Q: The target is D3 protein, possibly only one domain of it, and the binder is a 72-residue minibinder. These are the two starting sequences.
Target sequence: MATQSSWTDELKAKVIKMYEQADPTPESSTEICKDIAEEIEMSPNGVRMVLVQAGVYVKKDPSAGSAKTTKSASESGSKRVSKETSIAELKAAITAKGGPIDDDILGKLTGKAAIYFTQVLKAA
Starting binder sequence: SRKEMLVRALERFAEREYRDMMRQVFYYMNMPVPEDIRREMRESLRQEYQQVEQNYEANKRMIEILARLINQ

Predicted starting complex, target first:
């Protein structure tokens, strides 16, 4: 059985490919790292360090303050759809059992947790 | 009982996820890095720590709901 919980060379290469395909900018770099980290279920700072060590990390502008900028439209992320699907299935399973729906709780779960909780609830 | 085993499995899942996520937070918190990278990581690490705590709390609250449904 392969060890999948740590940084392998294959996972590092996948991260680099995902990052470069997202066309990073100083403004989007951190968000892209968060998105990748969520998909591969690793730390955003781990993703950042892989990219830094590979020499491809796009740093934020060091002179920019906490400036609010909007207007960056890019379509991406089947991963975000997958997490939302997993949470929706958990919500449906809870509803089928007559349980309460708490959207605040649901919004804070990982996709992995939503899948597992659904499996356990249905197995009960 | 089977119901007790299912609830314990849920609890062990939440504890394992918390341990694994928090271990990563502390690993990068203690990693020696250049100061410009440290500066970017500082806010991200604070946010990640908060997210791990919020996720753990949400898992525990969800398990309370699921345990009641499993036991009904």
């Amino acid at each position: 059985m392969a060890t999948q919980s740590s940084w392998t060379d294959e996972l590092k290469a996948k991260v680099i490919k995902m990052y470069e395909q997202a066309d990073p900018t100083p403004e989007s770099s951190t968000e892209i790292c968060k998105d990748i980290a969520e998909e591969i279920e690793m730390s955003p700072n781990g993703v950042r360090m892989v990219l830094v060590q590979a020499g491809v990390y796009v740093k934020k502008d060091p002179s920019a303050g906490s400036a609010k900028t909007t207007k960056s439209a890019s379509e991406s992320g089947s991963k975000r759809v997958s997490k939302e699907t997993s949470i929706a299935e958990l919500k449906a399973a809870i509803t089928a059992k007559g349980g309460p729906i708490d959207d605040d709780i649901l919004g804070k779960l990982t996709g992995k947790a939503a899948i597992y909780f659904t499996q356990v609830l249905k197995a009960a | 009982s089977r119901k007790e085993m299912l609830v314990r499995a849920l609890e062990r899942f939440a504890e394992r996820e918390y341990r694994d996520m928090m271990r990563q937070v502390f690993y990068y918190m203690n990693m020696p890095v250049p100061e410009d990278i440290r500066r970017e990581m500082r806010e991200s690490l604070r946010q990640e720590y908060q997210q791990v705590e919020q996720n753990y709390e949400a898992n525990k609250r969800m398990i309370e709901i699921l345990a009641r449904l499993i036991n009904q």
Where do they meet?

A: The binder's two helices lie against a mostly helical face of the target. Helix 1 runs along target K112, A113, Y116, F117 and V120, and ends near A123. Helix 2 covers I94, I105, L106 and L121, and reaches N45, V52 and the loop lysines K59 and K60 at its other end. The short loop between the helices sits by M49. Structures and effects here are all computed from modelled interfaces; none is measured, so whether any version really binds is unknown.

Q: Round 1 pairs L10H with D36N. L10 is in helix 1, facing Y116, F117 and V120; D36 opens helix 2 near K59. What happens?

A: The pair is predicted to diminish binding, so the starting design remains the template. L10 packs on all three target residues, while H10 holds none of them. D36 forms a salt bridge with K59, which N36 lacks. A polar ring in a greasy patch and a lost charge pair could each contribute, and the round cannot separate them.

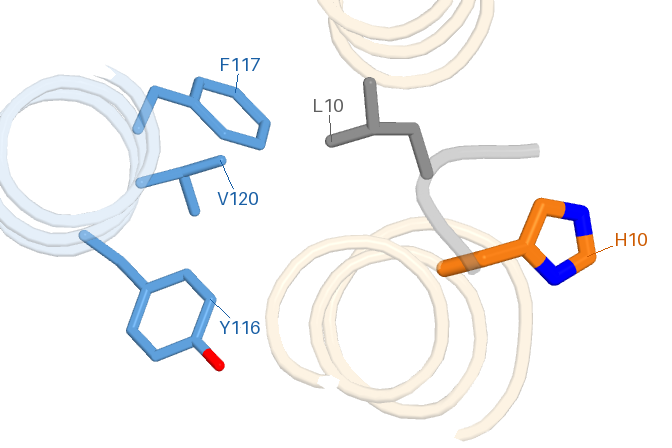
Close-up of L10H (old side chain gray, new one orange) with target residues Y116, F117 and V120 in blue. Only one of the repeated predictions is pictured each time, with dashes for its possible hydrogen bonds; the description keeps to bonds found in a majority of the models.

Q: Round 2 makes two aromatic mutations, F13Y in helix 1 and L69F near the end of helix 2. How do they score?

A: Level with the template, which stays. F13 packs on K112, A113, Y116 and F117; Y13 keeps A113 and Y116 and adds a hydrogen bond to the backbone of A113. L69 sits on I94, K97, G99 and L121, whereas F69 moves its contacts to the G98-G99-P100 loop. Both new side chains are still largely nonpolar, which probably helps them fit.

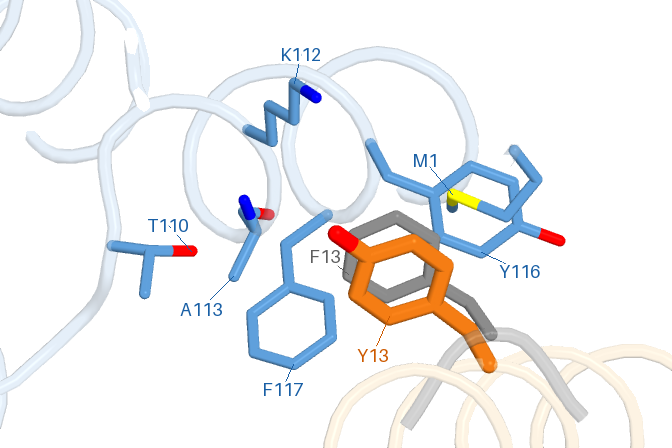
Close-up of F13Y with target residues T110, K112, A113, Y116 and F117.

Q: Round 3 is E40D + L66F, both in helix 2. E40 is beside Y57 and K60, and L66 is over I94, F117 and L121. The effect?

A: No real change, and the template holds. D40 keeps its hydrogen bonds to Y57 and to the backbone of K60, though it packs less on Y57. F66 retains all of leucine's contacts and adds L90. The acid stays an acid and the greasy residue stays greasy, a likely reason for the even result.

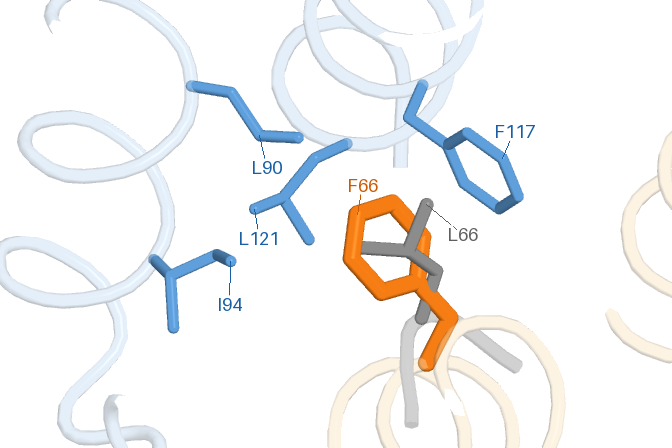
Close-up of L66F with target residues L90, I94, F117 and L121.

Q: In round 4, L10Q joins R61L. R61 is in helix 2, by D102 and I105.

A: This pair scores below the template and is dropped. Q10 makes no steady contact where L10 packed on Y116, F117 and V120. L61 still packs on I105 but cannot form the salt bridge that R61 has with D102. Losing a nonpolar contact and a charge pair together plausibly explains the drop, without showing which matters more.

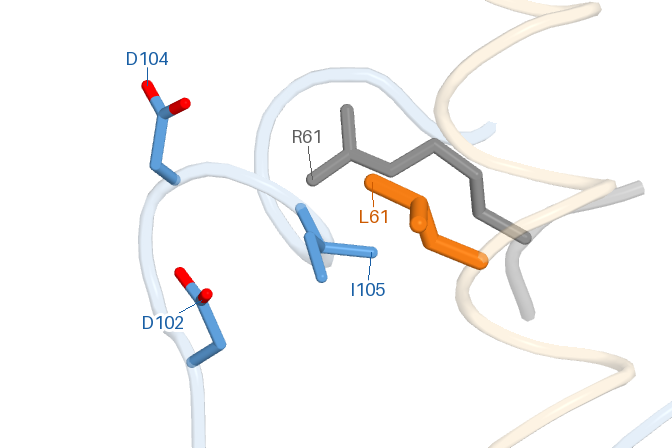
Close-up of R61L with target residues D102, D104 and I105.

Q: Round 5 tries L10M + L69Y, so both positions have been seen before with other residues. And now?

A: Binding is predicted to be about the same, and the template is unchanged. M10 keeps leucine's packing on Y116, F117 and V120. Y69 gives up I94 and L121 but holds K97 and G99 and picks up G98 and P100. Methionine is flexible and nonpolar like leucine, which may be why position 10 accepts it.

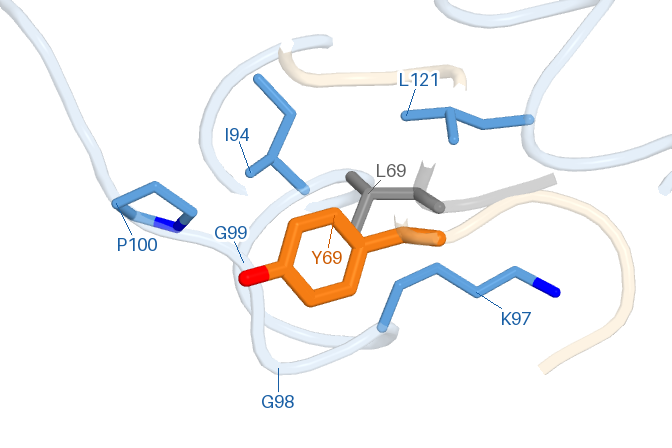
Close-up of L69Y with target residues I94, K97, G98, G99, P100 and L121.

Q: Round 6 brings L10Q back, this time with I37T. I37 is in helix 2 and packs on V52.

A: The result is far inferior by the score, so neither mutation is kept. Q10 again has no steady contact. T37 has only slight contact with R48, V52 and K59, in place of isoleucine's packing on V52. Two nonpolar side chains give way to polar ones, a likely cause of the large loss, though their shares stay unknown.

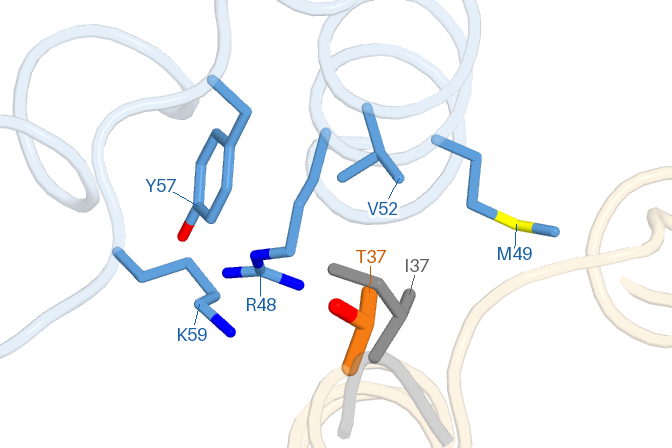
Close-up of I37T with target residues R48, M49, V52, Y57 and K59.

Q: Round 7 is M21R + S44G. M21, in helix 1, lies at the edge near T110; S44, in helix 2, hydrogen-bonds to N45. What do these do?

A: Together they are predicted to boost binding, and the design carrying both becomes the template. The contacts don't explain it. R21 touches T110 as lightly as M21 did, and G44 loses the hydrogen bond to N45, keeping only a faint contact. Elsewhere, binder N55 gains packing on T110, which seems a small return. Which mutation helps is unresolved.

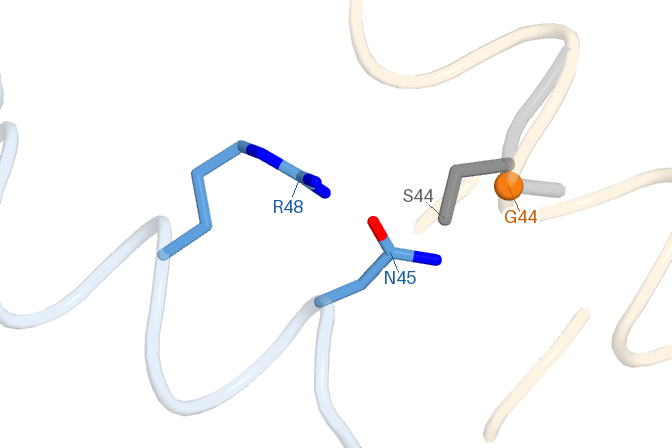
Close-up of S44G with target residues N45 and R48.

Q: Round 8 starts from that new template with L10F + E17S. E17, in helix 1, pairs with K112.

A: It is inferior by the score, and the template stays. F10 is nonpolar, yet it finds no steady contact, where L10 packs on F117 and V120. S17 loses both the packing on K112 and the salt bridge. Phenylalanine may be too bulky or too rigid for leucine's place, but the E17S change clouds that reading.

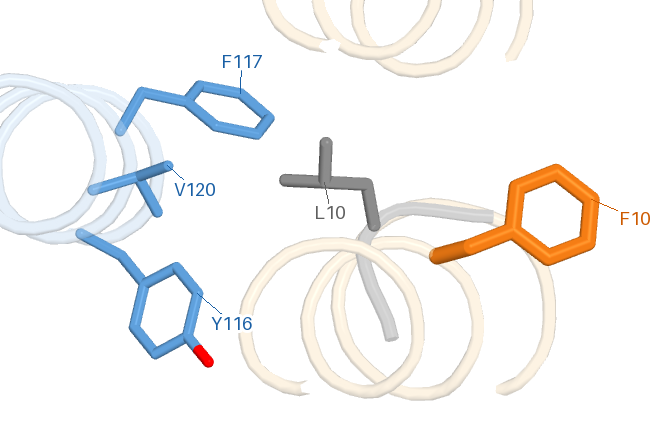
Close-up of L10F with target residues Y116, F117 and V120.

Q: Round 9 has Y27H in helix 1, where Y27 packs on Q4, and E48D in helix 2, close to S43, P44 and N45. Which way does it go?

A: Down: the pair scores below the template and is not carried forward. H27 loses the packing on Q4. D48, with a shorter side chain than glutamate, has only light contact with K34 and P44, while E48 was itself only lightly placed. Binder L45 also stops packing on N45. These are modest losses at the edge, so the cause remains uncertain.

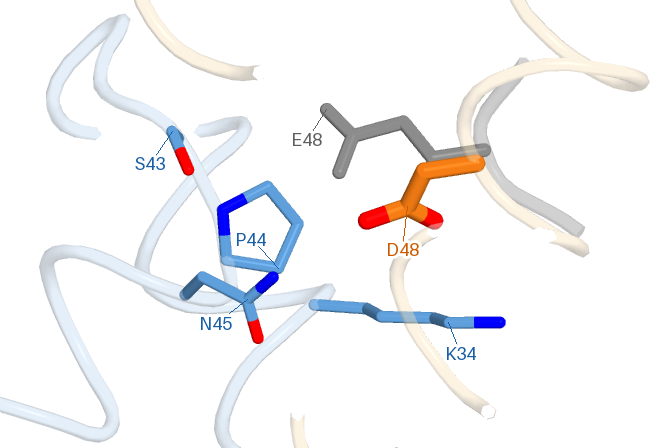
Close-up of E48D with target residues K34, S43, P44 and N45.

Q: Round 10 combines L10S with F13Y, neighbouring contact positions on helix 1.

A: Binding is predicted to diminish, leaving the template as it was. S10 only grazes Y116, F117 and V120. Y13 keeps A113 and Y116 but not K112 or F117. Serine is small and polar, so it probably fills the nonpolar patch poorly. F13Y was level in round 2 beside a different partner, which points towards L10S without proving it.

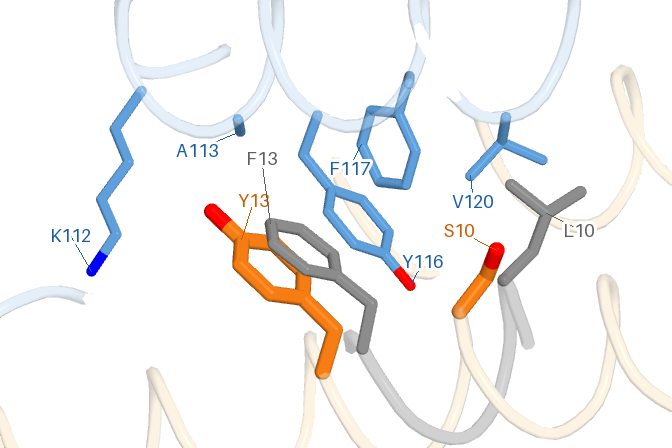
Close-up of F13Y and L10S with target residues K112, A113, Y116, F117 and V120.

Q: Round 11 is Y28Q + I70Y. Y28 is in helix 1 against N45, G46 and M49; I70 is near the end of helix 2, against A124.

A: The template is superior by the score and stays in place. Q28 keeps N45 and M49 but loses G46. Y70 still packs on A124 and even gains a hydrogen bond to the backbone of V120, so an added polar contact does not guarantee a better score. Losing the aromatic ring at 28 may matter, but the pair leaves this open.

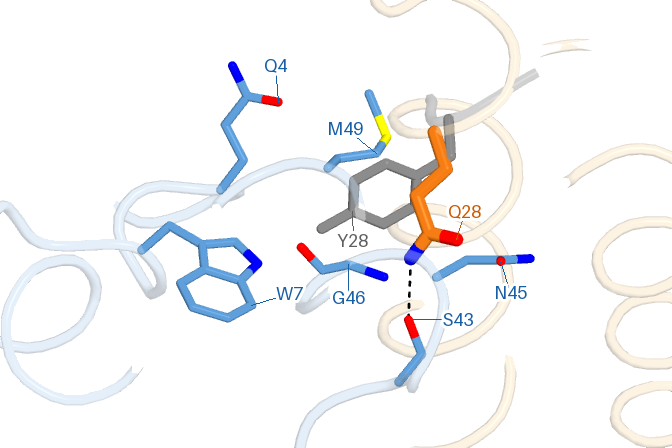
Close-up of Y28Q with target residues Q4, W7, S43, N45, G46 and M49.

Q: Round 12 is D36E + Q54R, both in helix 2. D36 pairs with K59, and Q54 has no steady target contact.

A: This one scores above the template and replaces it. E36 keeps both the salt bridge and the packing on K59, and R54 is as free of steady contacts as Q54 was. With the listed contacts almost unchanged, the gain has no clear source, and neither mutation can be credited alone.

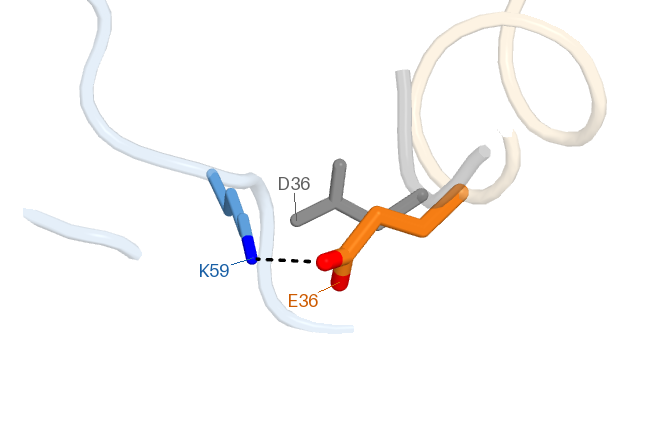
Close-up of D36E with target residue K59.

Q: Round 13 reverses one of those with E36D and adds E53L, at a helix 2 position without steady contacts. Does the score move?

A: Hardly; it is about even, and the template keeps E36 and E53. D36 still forms the salt bridge with K59 but loses some packing on it, and L53 touches nothing steadily. Either acid can offer K59 a negative charge, which probably makes them near-equivalent here, unless E53L is masking a difference.

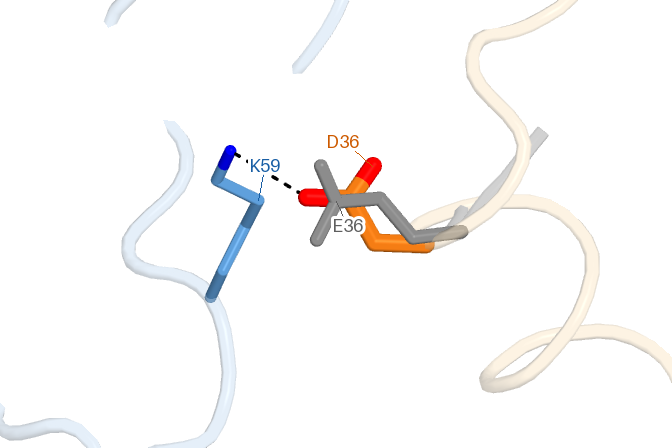
Close-up of E36D with target residue K59.

Q: Round 14 puts large aromatics in place of small residues: A9W in helix 1, beside Y116, and A58Y in helix 2, against K108.

A: Binding is predicted to fall sharply, and the template remains. W9 gains packing on A113, Y116 and F117, and Y58 still packs on K108. But binder N55 loses its hydrogen bond to the backbone of K108 and its packing on T110. Crowding is the likely problem: extra contact from a big ring may cost more than it brings. Which ring does the harm is unclear.

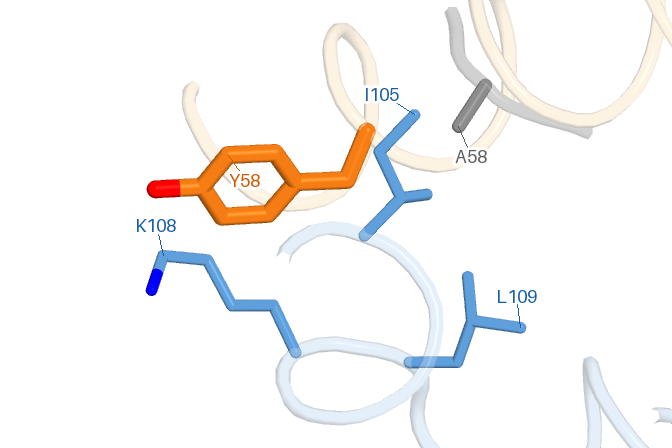
Close-up of A58Y with target residues I105, K108 and L109.

Q: Round 15 is E36Q + N59Q. N59 is in helix 2, packed on F117.

A: There is little to choose between this pair and the template, which stays. Q36 replaces the salt bridge to K59 with a hydrogen bond and still packs there. Q59 reaches further than asparagine, packing on L109, A113 and F117 and hydrogen-bonding to T110 and its backbone. Those gains may offset the lost charge at 36, though the round cannot confirm it.

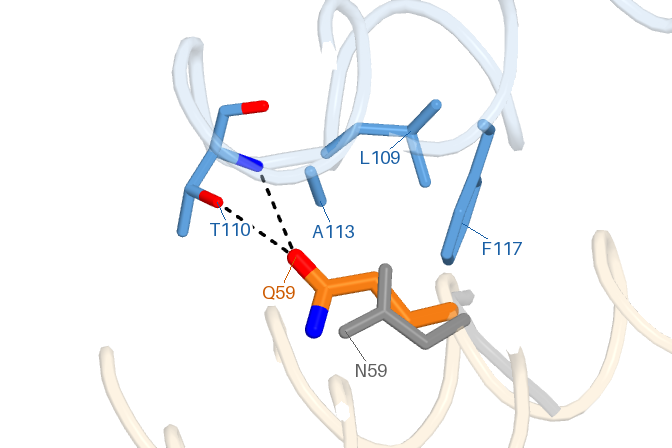
Close-up of N59Q with target residues L109, T110, A113 and F117.

Q: Round 16 changes the two ends of the binder, R2M near A123 and Q72W near K97.

A: The pair is inferior by the score and goes no further. M2 cannot make the hydrogen bond that R2's side chain gives to the backbone of A123. W72 swaps a light touch on K97 for a light touch on A124. The lost polar contact at R2 is the plainest candidate, but Q72W may contribute.

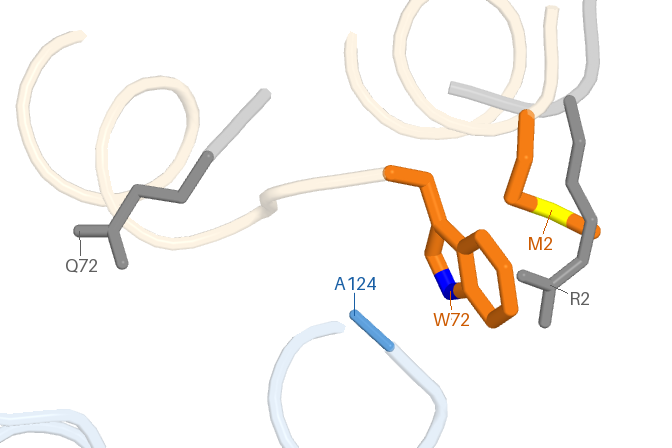
Close-up of Q72W and R2M, with the old binder laid onto the new pose and target residue A124 drawn.

Q: Round 17 is V33P + E36K. V33 is in the loop, on M49, and E36 still faces K59.

A: The score drops far below the template, which is retained. P33 loses M49, K36 loses K59, and the whole modelled pose shifts. A lysine facing a lysine should repel, a probable part of the loss. Proline's rigidity in the loop could also play a role, so the blame can't be divided.

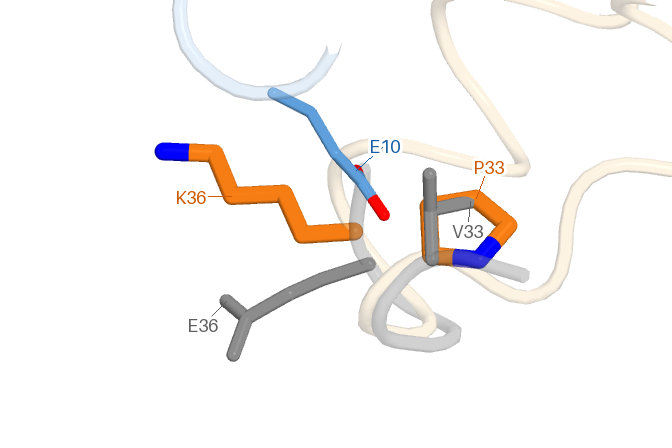
Close-up of V33P and E36K, with the old binder laid onto the new pose and target residue E10 drawn.

Q: Round 18 places two tyrosines in helix 2, R61Y and I63Y. R61 pairs with D102 and D104, and I63 packs on F117.

A: Together they are predicted to diminish binding greatly, so the template stands. Y61 still packs on I105 but has no salt bridge to either aspartate. Y63 loses F117, and binder M62 lets go of I105. Removing the positive charge opposite two acids is a likely contributor, alongside the lost contact at 63.

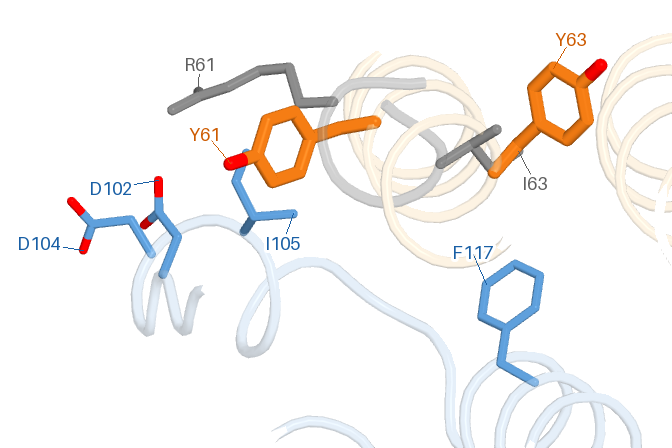
Close-up of R61Y and I63Y with target residues D102, D104, I105 and F117.

Q: Round 19 is V33E + M62I. M62 sits in the middle of helix 2, over I94, I105, L106, L109 and F117.

A: This scores below the template and is set aside. E33 loses the packing on M49, and I62 keeps every contact of M62 except I94. A charged side chain suits a nonpolar neighbour such as M49 poorly, and isoleucine may reach less far than methionine. Either could explain the decline.

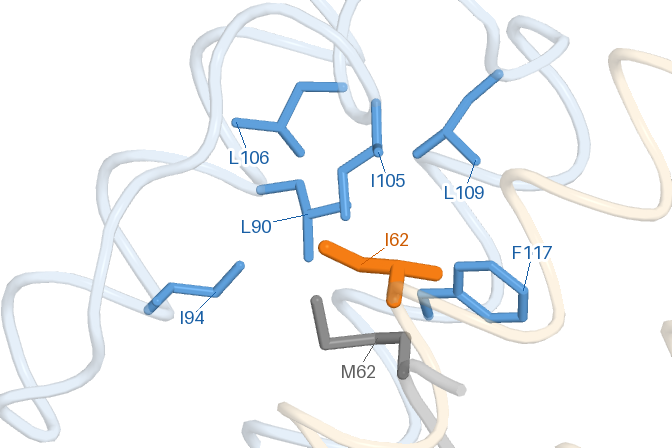
Close-up of M62I with target residues L90, I94, I105, L106, L109 and F117.

Q: That was the last round. Which design comes out on top?

A: The template from round 12, which carries M21R, S44G, D36E and Q54R. It is predicted to be far superior to the starting design.
Final binder sequence: SRKEMLVRALERFAEREYRDRMRQVFYYMNMPVPEEIRREMREGLRQEYQQVERNYEANKRMIEILARLINQ

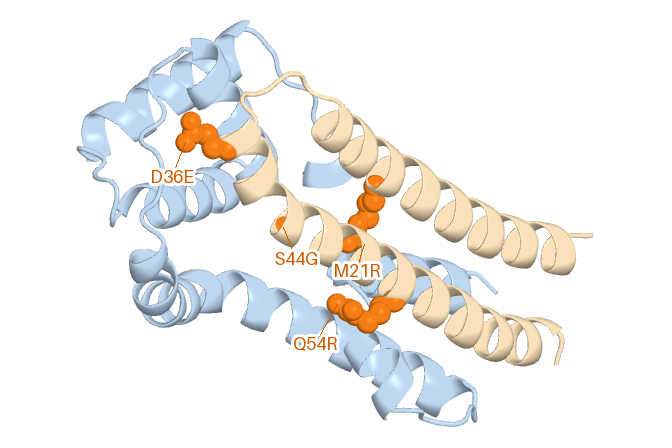
The whole final complex, target pale blue and binder pale orange, with the side chains that differ from the start as orange spheres.

Q: So what does this target want from a binder?

A: The predictions favor a nonpolar core with charges placed around it. Position 10 should be a flexible, nonpolar side chain: leucine and methionine hold Y116, F117 and V120, while every round with histidine, glutamine, serine or phenylalanine there scores lower, always with a partner mutation. Position 13 takes phenylalanine, and tyrosine looks tolerable. Position 66 accepts leucine or phenylalanine, and 69 accepts leucine, phenylalanine or tyrosine. I37, I63 and M62 are best left alone on present evidence, as is V33 against M49.

Among the charges, R61 opposite D102 and D104 looks valuable, since both rounds that remove it lose ground. Position 36 wants an acid facing K59; glutamine comes out level beside N59Q, but lysine there accompanies a large loss. E17 is less certain: its salt bridge with K112 also disappears in rounds that score level. R2, bonded to the backbone of A123, seems worth keeping.

Avoid polar residues in the greasy patch, positive charge against K59, and large rings at positions 9 and 58, at least together. Two cautions remain. Both improvements come from pairs whose contacts barely explain them, so positions 21, 44 and 54 teach that a gain can arise outside the obvious contacts, not why. And because mutations arrive in pairs, most of these lessons are leanings that single changes, and then experiments, would need to test.